# Mutational analysis of a minibinder against Moraxella phage antitermination protein Q

Target, phage antitermination protein Q from Moraxella: MSKQTVGFVDLYEWGRWVRQDSDRLGYQSPWLLLMRNNVQISRTPAPAISDDEAMTIDAAVAKLARHSLVLHRVLCYHYICGWSLRRIARAYLTPLEYGADSNKRVSVYAAQALLARAEGFVHGTIENG

Starting binder: DDDSDDDESDAEKKAFRKLKKEFKKAIKAFKKNGGGNRDAKITARKLATLLHMLPPPNEEDAEEVAKAFKKFNRIKSDKASR

The two are predicted to dock like this:
């Protein structure tokens, strides 16, 4: 059977793949400290995508990091850490744009636009790459 | 104030440094067998993604991670990394 082309990028499954082996591979799960919601990720069901499909997506995500670290982080906070757009706007984008002591806020709409740009970059990279 | 004792700031610094140590360890495991250790390659890719997610606590940690990324990117795998 020839391998099917990746028609739809499954970033939720890629995020599960990134989280999957943290405790099996002998490294600590320090990203749990960043989630702050006491989420247990001690055992995640196996992702529906293969390692090869996940590595293809991850390579595109790595190119995104070289293109724009902000877009990369917005994507990762959403798909790896499970952050809502509101949390991304408040906890990451607002301090980044205005500093920790400002009363100005980055809107949820702006966070949504950044996430959509990041998703488009990854999808386009896989299709053209 | 040199004695910033914010537990959350210290936890983020510890998390970054643990990921950095594990990343360097995964790179060594991947490199040791001529790039044939697929589990080490996968681990290194996941750790690289997580490290890009975290702001480095200082310039020295940032430079160490950047050097580790360069070392990782120089290791050719038998499979296309696409």

All structures are computed, and each binding change is a model's prediction for that variant's interface, not a measurement.

## Trial 1: K41R

The K41R variant is predicted to engage the target about as strongly as the reference, which is the starting binder. K41, in binder helix 2, rests against target M55, whereas arginine only grazes it. Binder I42 gains contact with M55 and binder M53 with target I80, possibly offsetting that loss. The mutation is not kept.

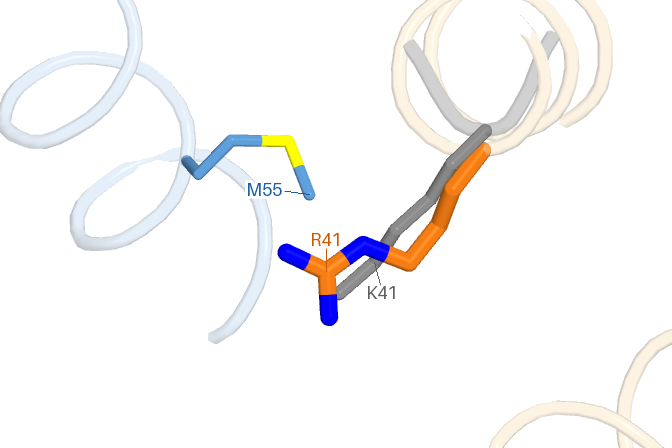
K41R beside target M55, with the old side chain in gray, the new one in orange and target residues in blue. Throughout, dashed lines are the polar contacts of just the one model drawn; the text goes by what most predictions agree on, which may be fewer bonds.

## Trial 2: K79I

For K79I, predicted affinity is essentially unaltered. Neither lysine nor isoleucine at this position in binder helix 3 makes a steady contact with the target, so the added hydrophobic surface has no apparent partner. The reference stands.

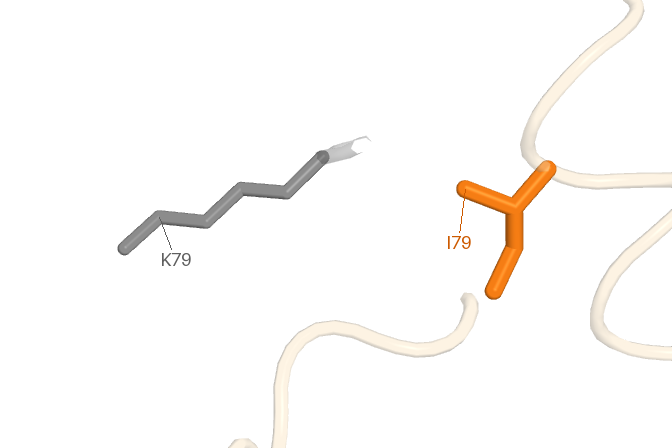
K79I, with the old binder laid onto the new pose and no target residue close enough to draw.

## Trial 3: E8K, A15G, R82T

Compared with the reference, the E8K, A15G, R82T variant is judged equivalent in modelled binding. In binder helix 1, E8K removes a salt bridge to target R36, and G15 retains only a light touch on target L33. T82, at the binder's C-terminus, gives up a marginal contact with target A59.

Elsewhere, binder L54 loses its backbone hydrogen bond to target R73, while binder E12 and M53 gain contacts with target L33 and I80, respectively. The lost interactions appear dispensable or compensated. None of the mutations is retained.

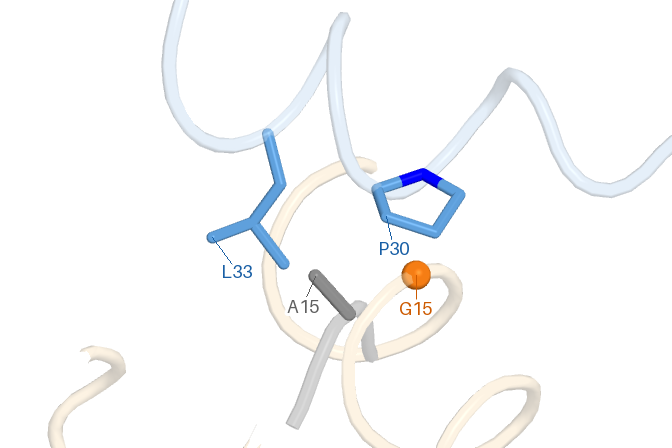
A15G with target P30 and L33.

## Trial 4: K41A, K46I, R82I

The combination of K41A, K46I and R82I tends to worsen predicted binding. A41 no longer reaches target M55, and I82 has no steady partner. In binder helix 2, K46 lies against target W17 and V18, hydrogen-bonds to the W17 backbone and forms a salt bridge with target D21. Isoleucine preserves the packing but can make neither polar interaction. That loss is a plausible cause, although the mutations are not separated here. The reference is unchanged.

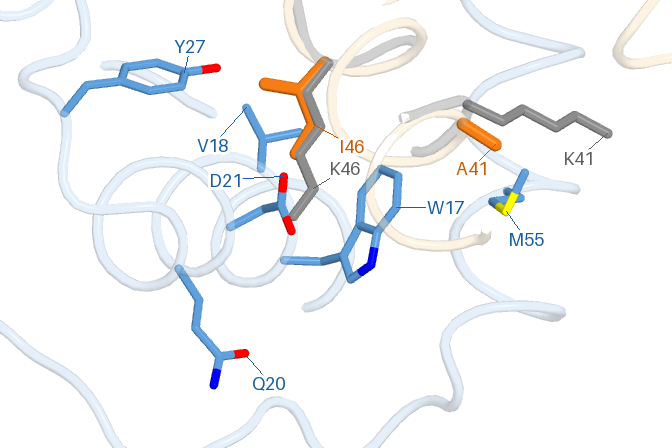
K46I and K41A with target W17, V18, D21 and M55.

## Trial 5: I42V

If I42V is applied to the binder, binding is expected to stay flat. I42, in helix 2, contacts target W17 and D51. Valine keeps both and also meets target M55, suggesting that the extra carbon of isoleucine contributes little. The mutation is not adopted.

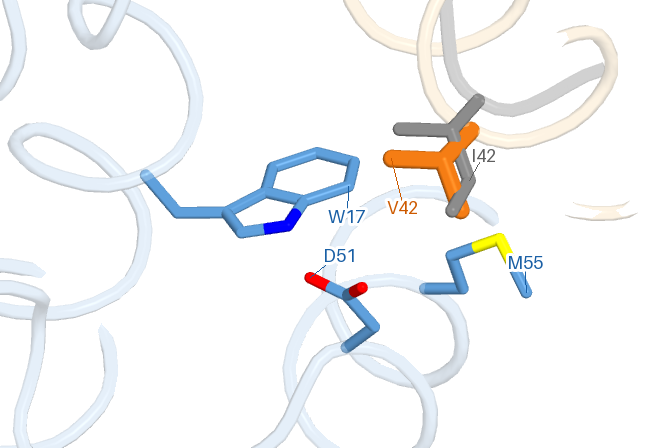
I42V with target W17, D51 and M55.

## Trial 6: T43L

Versus the reference, T43L is predicted to be an equally good binder. Threonine in binder helix 2 sits against target L25 and Y27, while leucine contacts target D21 instead. The larger side chain seems to exchange one modest interaction for another, and T43 stays.

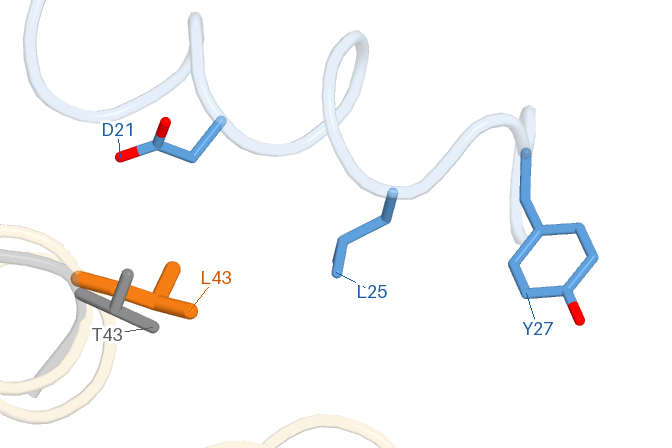
T43L with target D21, L25 and Y27.

## Trial 7: R38M, I42V, T49M

The R38M, I42V, T49M variant is predicted to engage the target far less strongly than the reference. It cannot be docked reliably, so its contacts are unknown. In the reference, binder R38 forms a salt bridge with target D52, and binder T49 lies against target W14 while hydrogen-bonding to target D58.

Methionine can reproduce neither polar interaction and may be too long at position 49. Because I42V alone is neutral, suspicion falls on the methionines, singly or together. The variant is discarded.

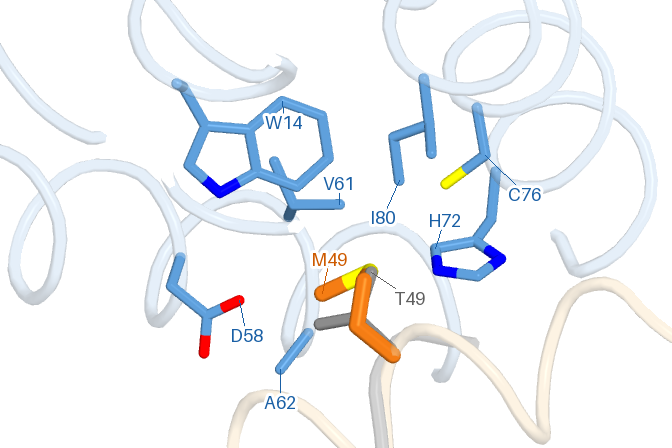
T49M with target residues including W14, D58, H72, C76 and I80.

## Trial 8: K46F

For K46F, predicted affinity is severely compromised, and no dependable pose emerges. Phenylalanine cannot supply the lysine's hydrogen bond to the target W17 backbone or its salt bridge to target D21, and the rigid ring may fit poorly beside target V18. This single mutation shows that binder position 46 is sensitive, in keeping with trial 4. K46 is retained.

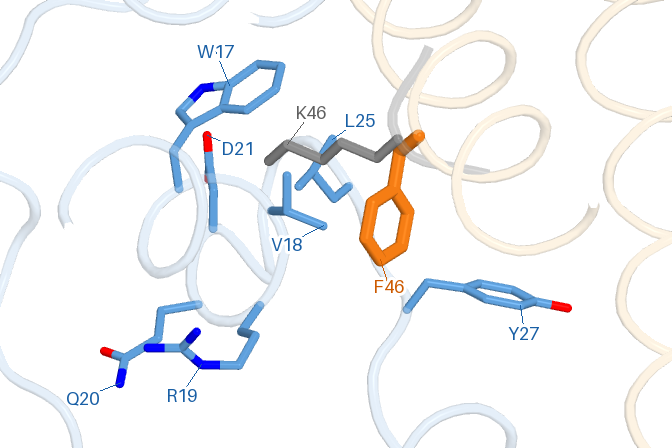
K46F with target residues including W17, V18, D21 and Y27.

## Trial 9: R38E

Compared with the reference, R38E is judged worse in modelled binding. The salt bridge from binder helix 2 to target D52 disappears, and glutamate finds no steady contact in its place. A negative charge probably suits this region poorly, since target D51 and D52 are both acidic. The mutation is rejected.

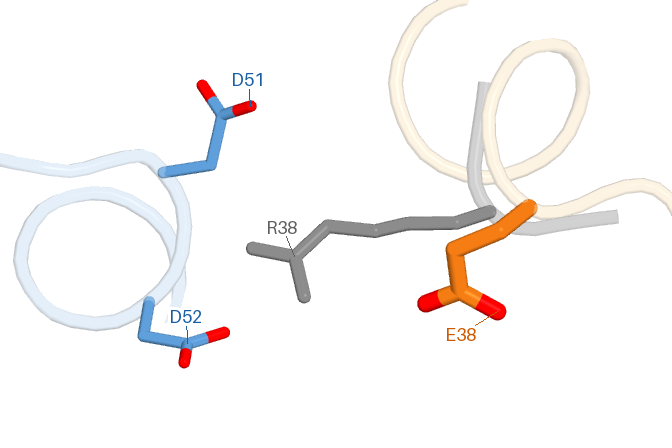
R38E with target D51 and D52.

## Trial 10: A15M, R45D, K46T

Together, A15M, R45D and K46T greatly worsen predicted binding and leave the binder's placement uncertain. In the reference, binder R45 packs against target M55, hydrogen-bonds to its backbone and pairs with target D58. Aspartate would bring a like charge toward D58, and T46 is probably too short to replace the lysine's interactions with target W17 and D21. The role of A15M, at a position that only brushes the target, cannot be separated. The reference stands.

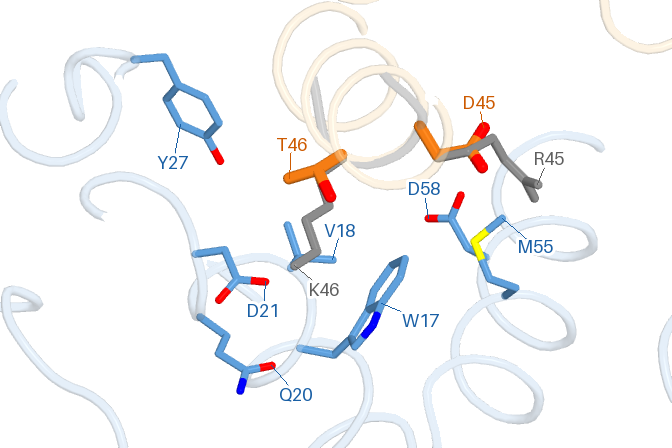
K46T and R45D, laid onto the earlier design's pose, with target W17, V18, D21, M55 and D58.

## Trial 11: R82L

With R82L applied, binding is expected to remain about level. The binder's terminal arginine only skims target A59, and leucine makes no steady contact. As with threonine and isoleucine here, the new side chain stays off the interface. The mutation is not kept.

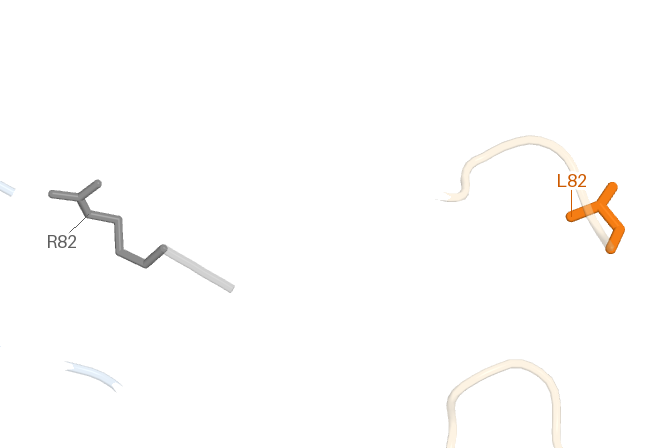
R82L, with the old binder laid onto the new pose and no target residue near enough to draw.

## Trial 12: R38Y, I42K, H52T

Versus the reference, the R38Y, I42K, H52T variant is predicted to be the stronger binder. All of these positions lie in binder helix 2. Y38 trades the salt bridge with target D52 for a hydrogen bond and adds packing against target D51 and M55. K42 keeps the contacts with target W17 and D51, reaches M55 and forms a salt bridge with D51, though it approaches the like charge of target R24.

T52 loses contact with target A65 but gains a hydrogen bond to target H72 and preserves the backbone bond to target R73. Binder M53 picks up target I80, while binder R45 loses its bond to the M55 backbone. The gain may come from combining packing with polar pairing, but no mutation can be credited individually. This variant becomes the reference.

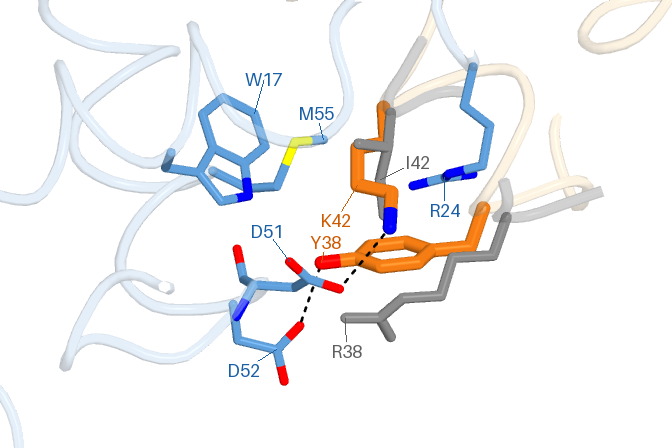
I42K and R38Y with target W17, R24, D51, D52 and M55.

## Trial 13: E12Q, E22Y, T49V

The E12Q, E22Y, T49V variant is predicted to engage the target much less strongly than the new reference. In binder helix 1, position 12 has no steady contact before or after, while Y22 gains packing against target Y27, Q28 and P30. V49 still meets target W14 but lacks the hydroxyl that bonds to target D58.

The pose also shifts, bringing binder K25 and T43 onto target Y27 and pairing binder D39 with target R24. Additional contacts therefore need not improve the prediction. Either the lost hydrogen bond or displacement by the tyrosine could be responsible. The variant is dropped.

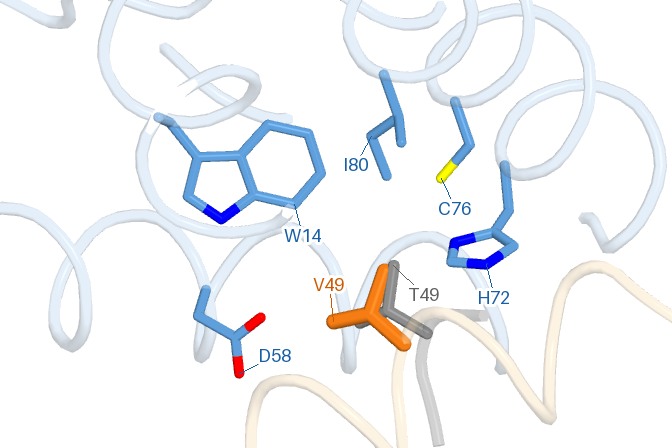
T49V with target W14, D58, H72, C76 and I80.

## Trial 14: R45M

For R45M, predicted affinity is improved. Methionine in binder helix 2 keeps the arginine's packing against target M55 and D58 but gives up the salt bridge with D58. The contacts alone do not explain the gain. One possibility is that a flexible nonpolar chain covers M55 without the cost of partly burying a charge. R45M is carried into the reference.

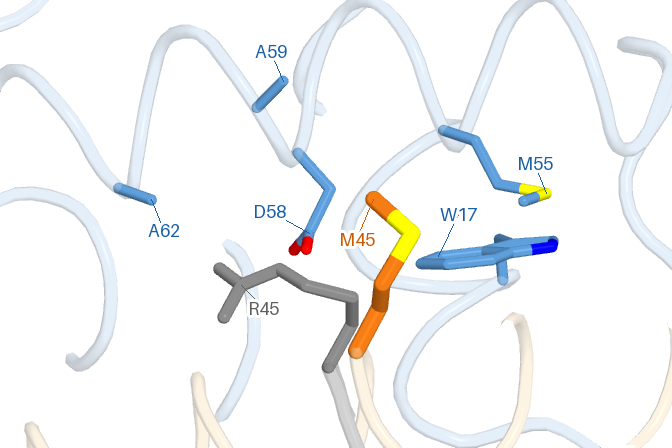
R45M with target W17, M55, D58, A59 and A62.

## Trial 15: K46E

Compared with the reference, K46E is judged far worse in modelled binding, and no reliable complex is obtained. In this reference, binder K46 packs against target W17 and V18 and donates a hydrogen bond to the W17 backbone. Glutamate cannot donate that bond and may be repelled by target D21. The failure of both an aromatic and an acidic replacement suggests a specific need for the lysine's reach and amino group. K46 stays.

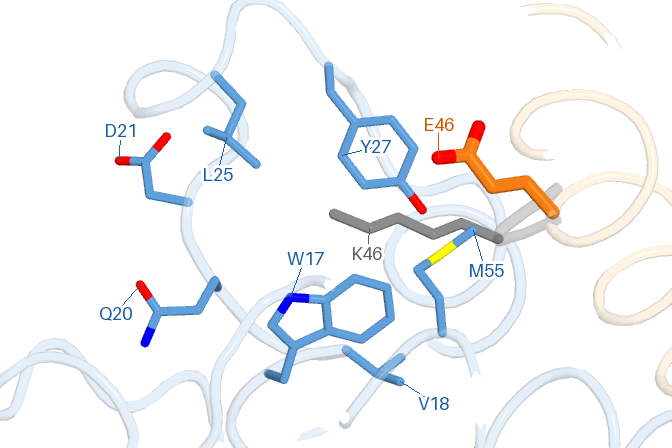
K46E with target residues including W17, V18, D21 and Y27.

## Trial 16: A15L

A15L tends to improve predicted binding. Alanine in binder helix 1 makes only glancing contact with target P30. Leucine extends to target W31, and binder A11 now settles against P30. Better coverage of this hydrophobic patch is the likely explanation. Methionine at this position in trial 10 is no counterexample, since it came with changes to R45 and K46. A15L joins the reference.

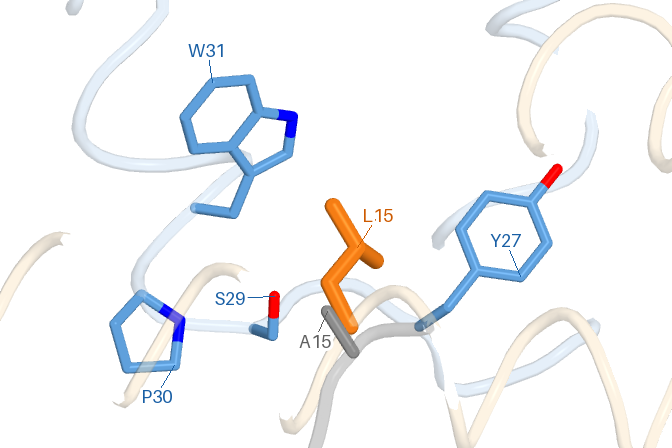
A15L with target Y27, S29, P30 and W31.

## Trial 17: N73D

If N73D is applied, binding is expected to stay about the same. Neither residue at this position in binder helix 3 holds a contact with the target. A salt bridge between binder E8 and target R36 reappears without evident benefit. The mutation is not adopted.

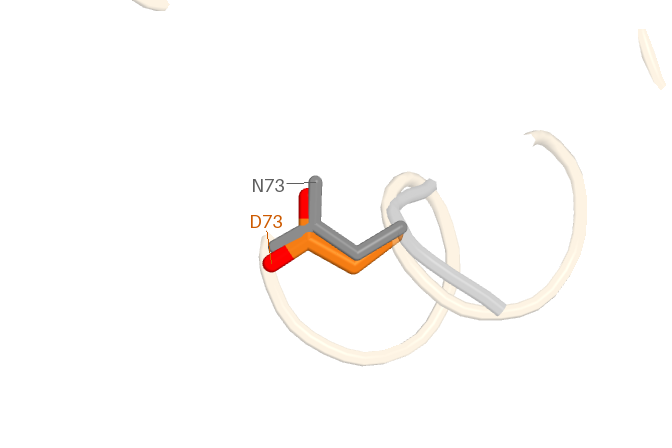
N73D, with no target residue close enough to draw.

## Final design

The best design is the trial 16 variant, carrying A15L, R38Y, I42K, R45M and H52T. Its interface is modelled with confidence, and it is predicted to bind far better than the starting binder.

Final binder: DDDSDDDESDAEKKLFRKLKKEFKKAIKAFKKNGGGNYDAKKTAMKLATLLTMLPPPNEEDAEEVAKAFKKFNRIKSDKASR

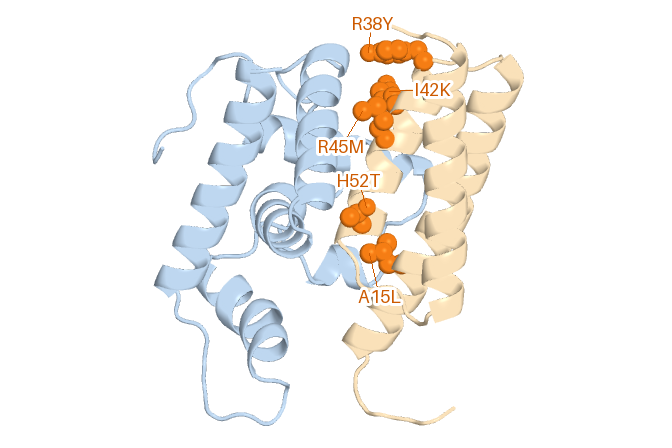
The final complex, with the target in pale blue, the binder in pale orange and side chains that differ from the start as orange spheres.

## What the predictions favor

Binder helix 2 carries most of the interface. The clearest preference is for lysine at position 46, which packs against target W17 and V18 and pairs with the W17 backbone and D21. Threonine at position 49, between target W14 and D58, also appears worth preserving, although it is only ever replaced alongside other mutations.

Around target D51, D52 and M55, the predictions favor side chains that both pack and make polar bonds, as binder Y38 and K42 do. Their benefit is seen only jointly with T52, which faces target H72. At binder position 45, methionine is preferred to arginine despite the nearby target D58. Binder L50 and M53, never varied, supply nonpolar contacts near target V18, C76, Y77 and I80, while the backbone of binder residues 52 to 54 bonds to target R73. In helix 1, leucine at position 15 is favored for reaching target W31.

The predictions argue against acidic residues at binder positions 38 and 46, and possibly 45, all of which face target aspartates. They also disfavor an aromatic ring at position 46. The substitutions tried at binder positions 73, 79 and 82, which have little or no target contact, offer no predicted gain.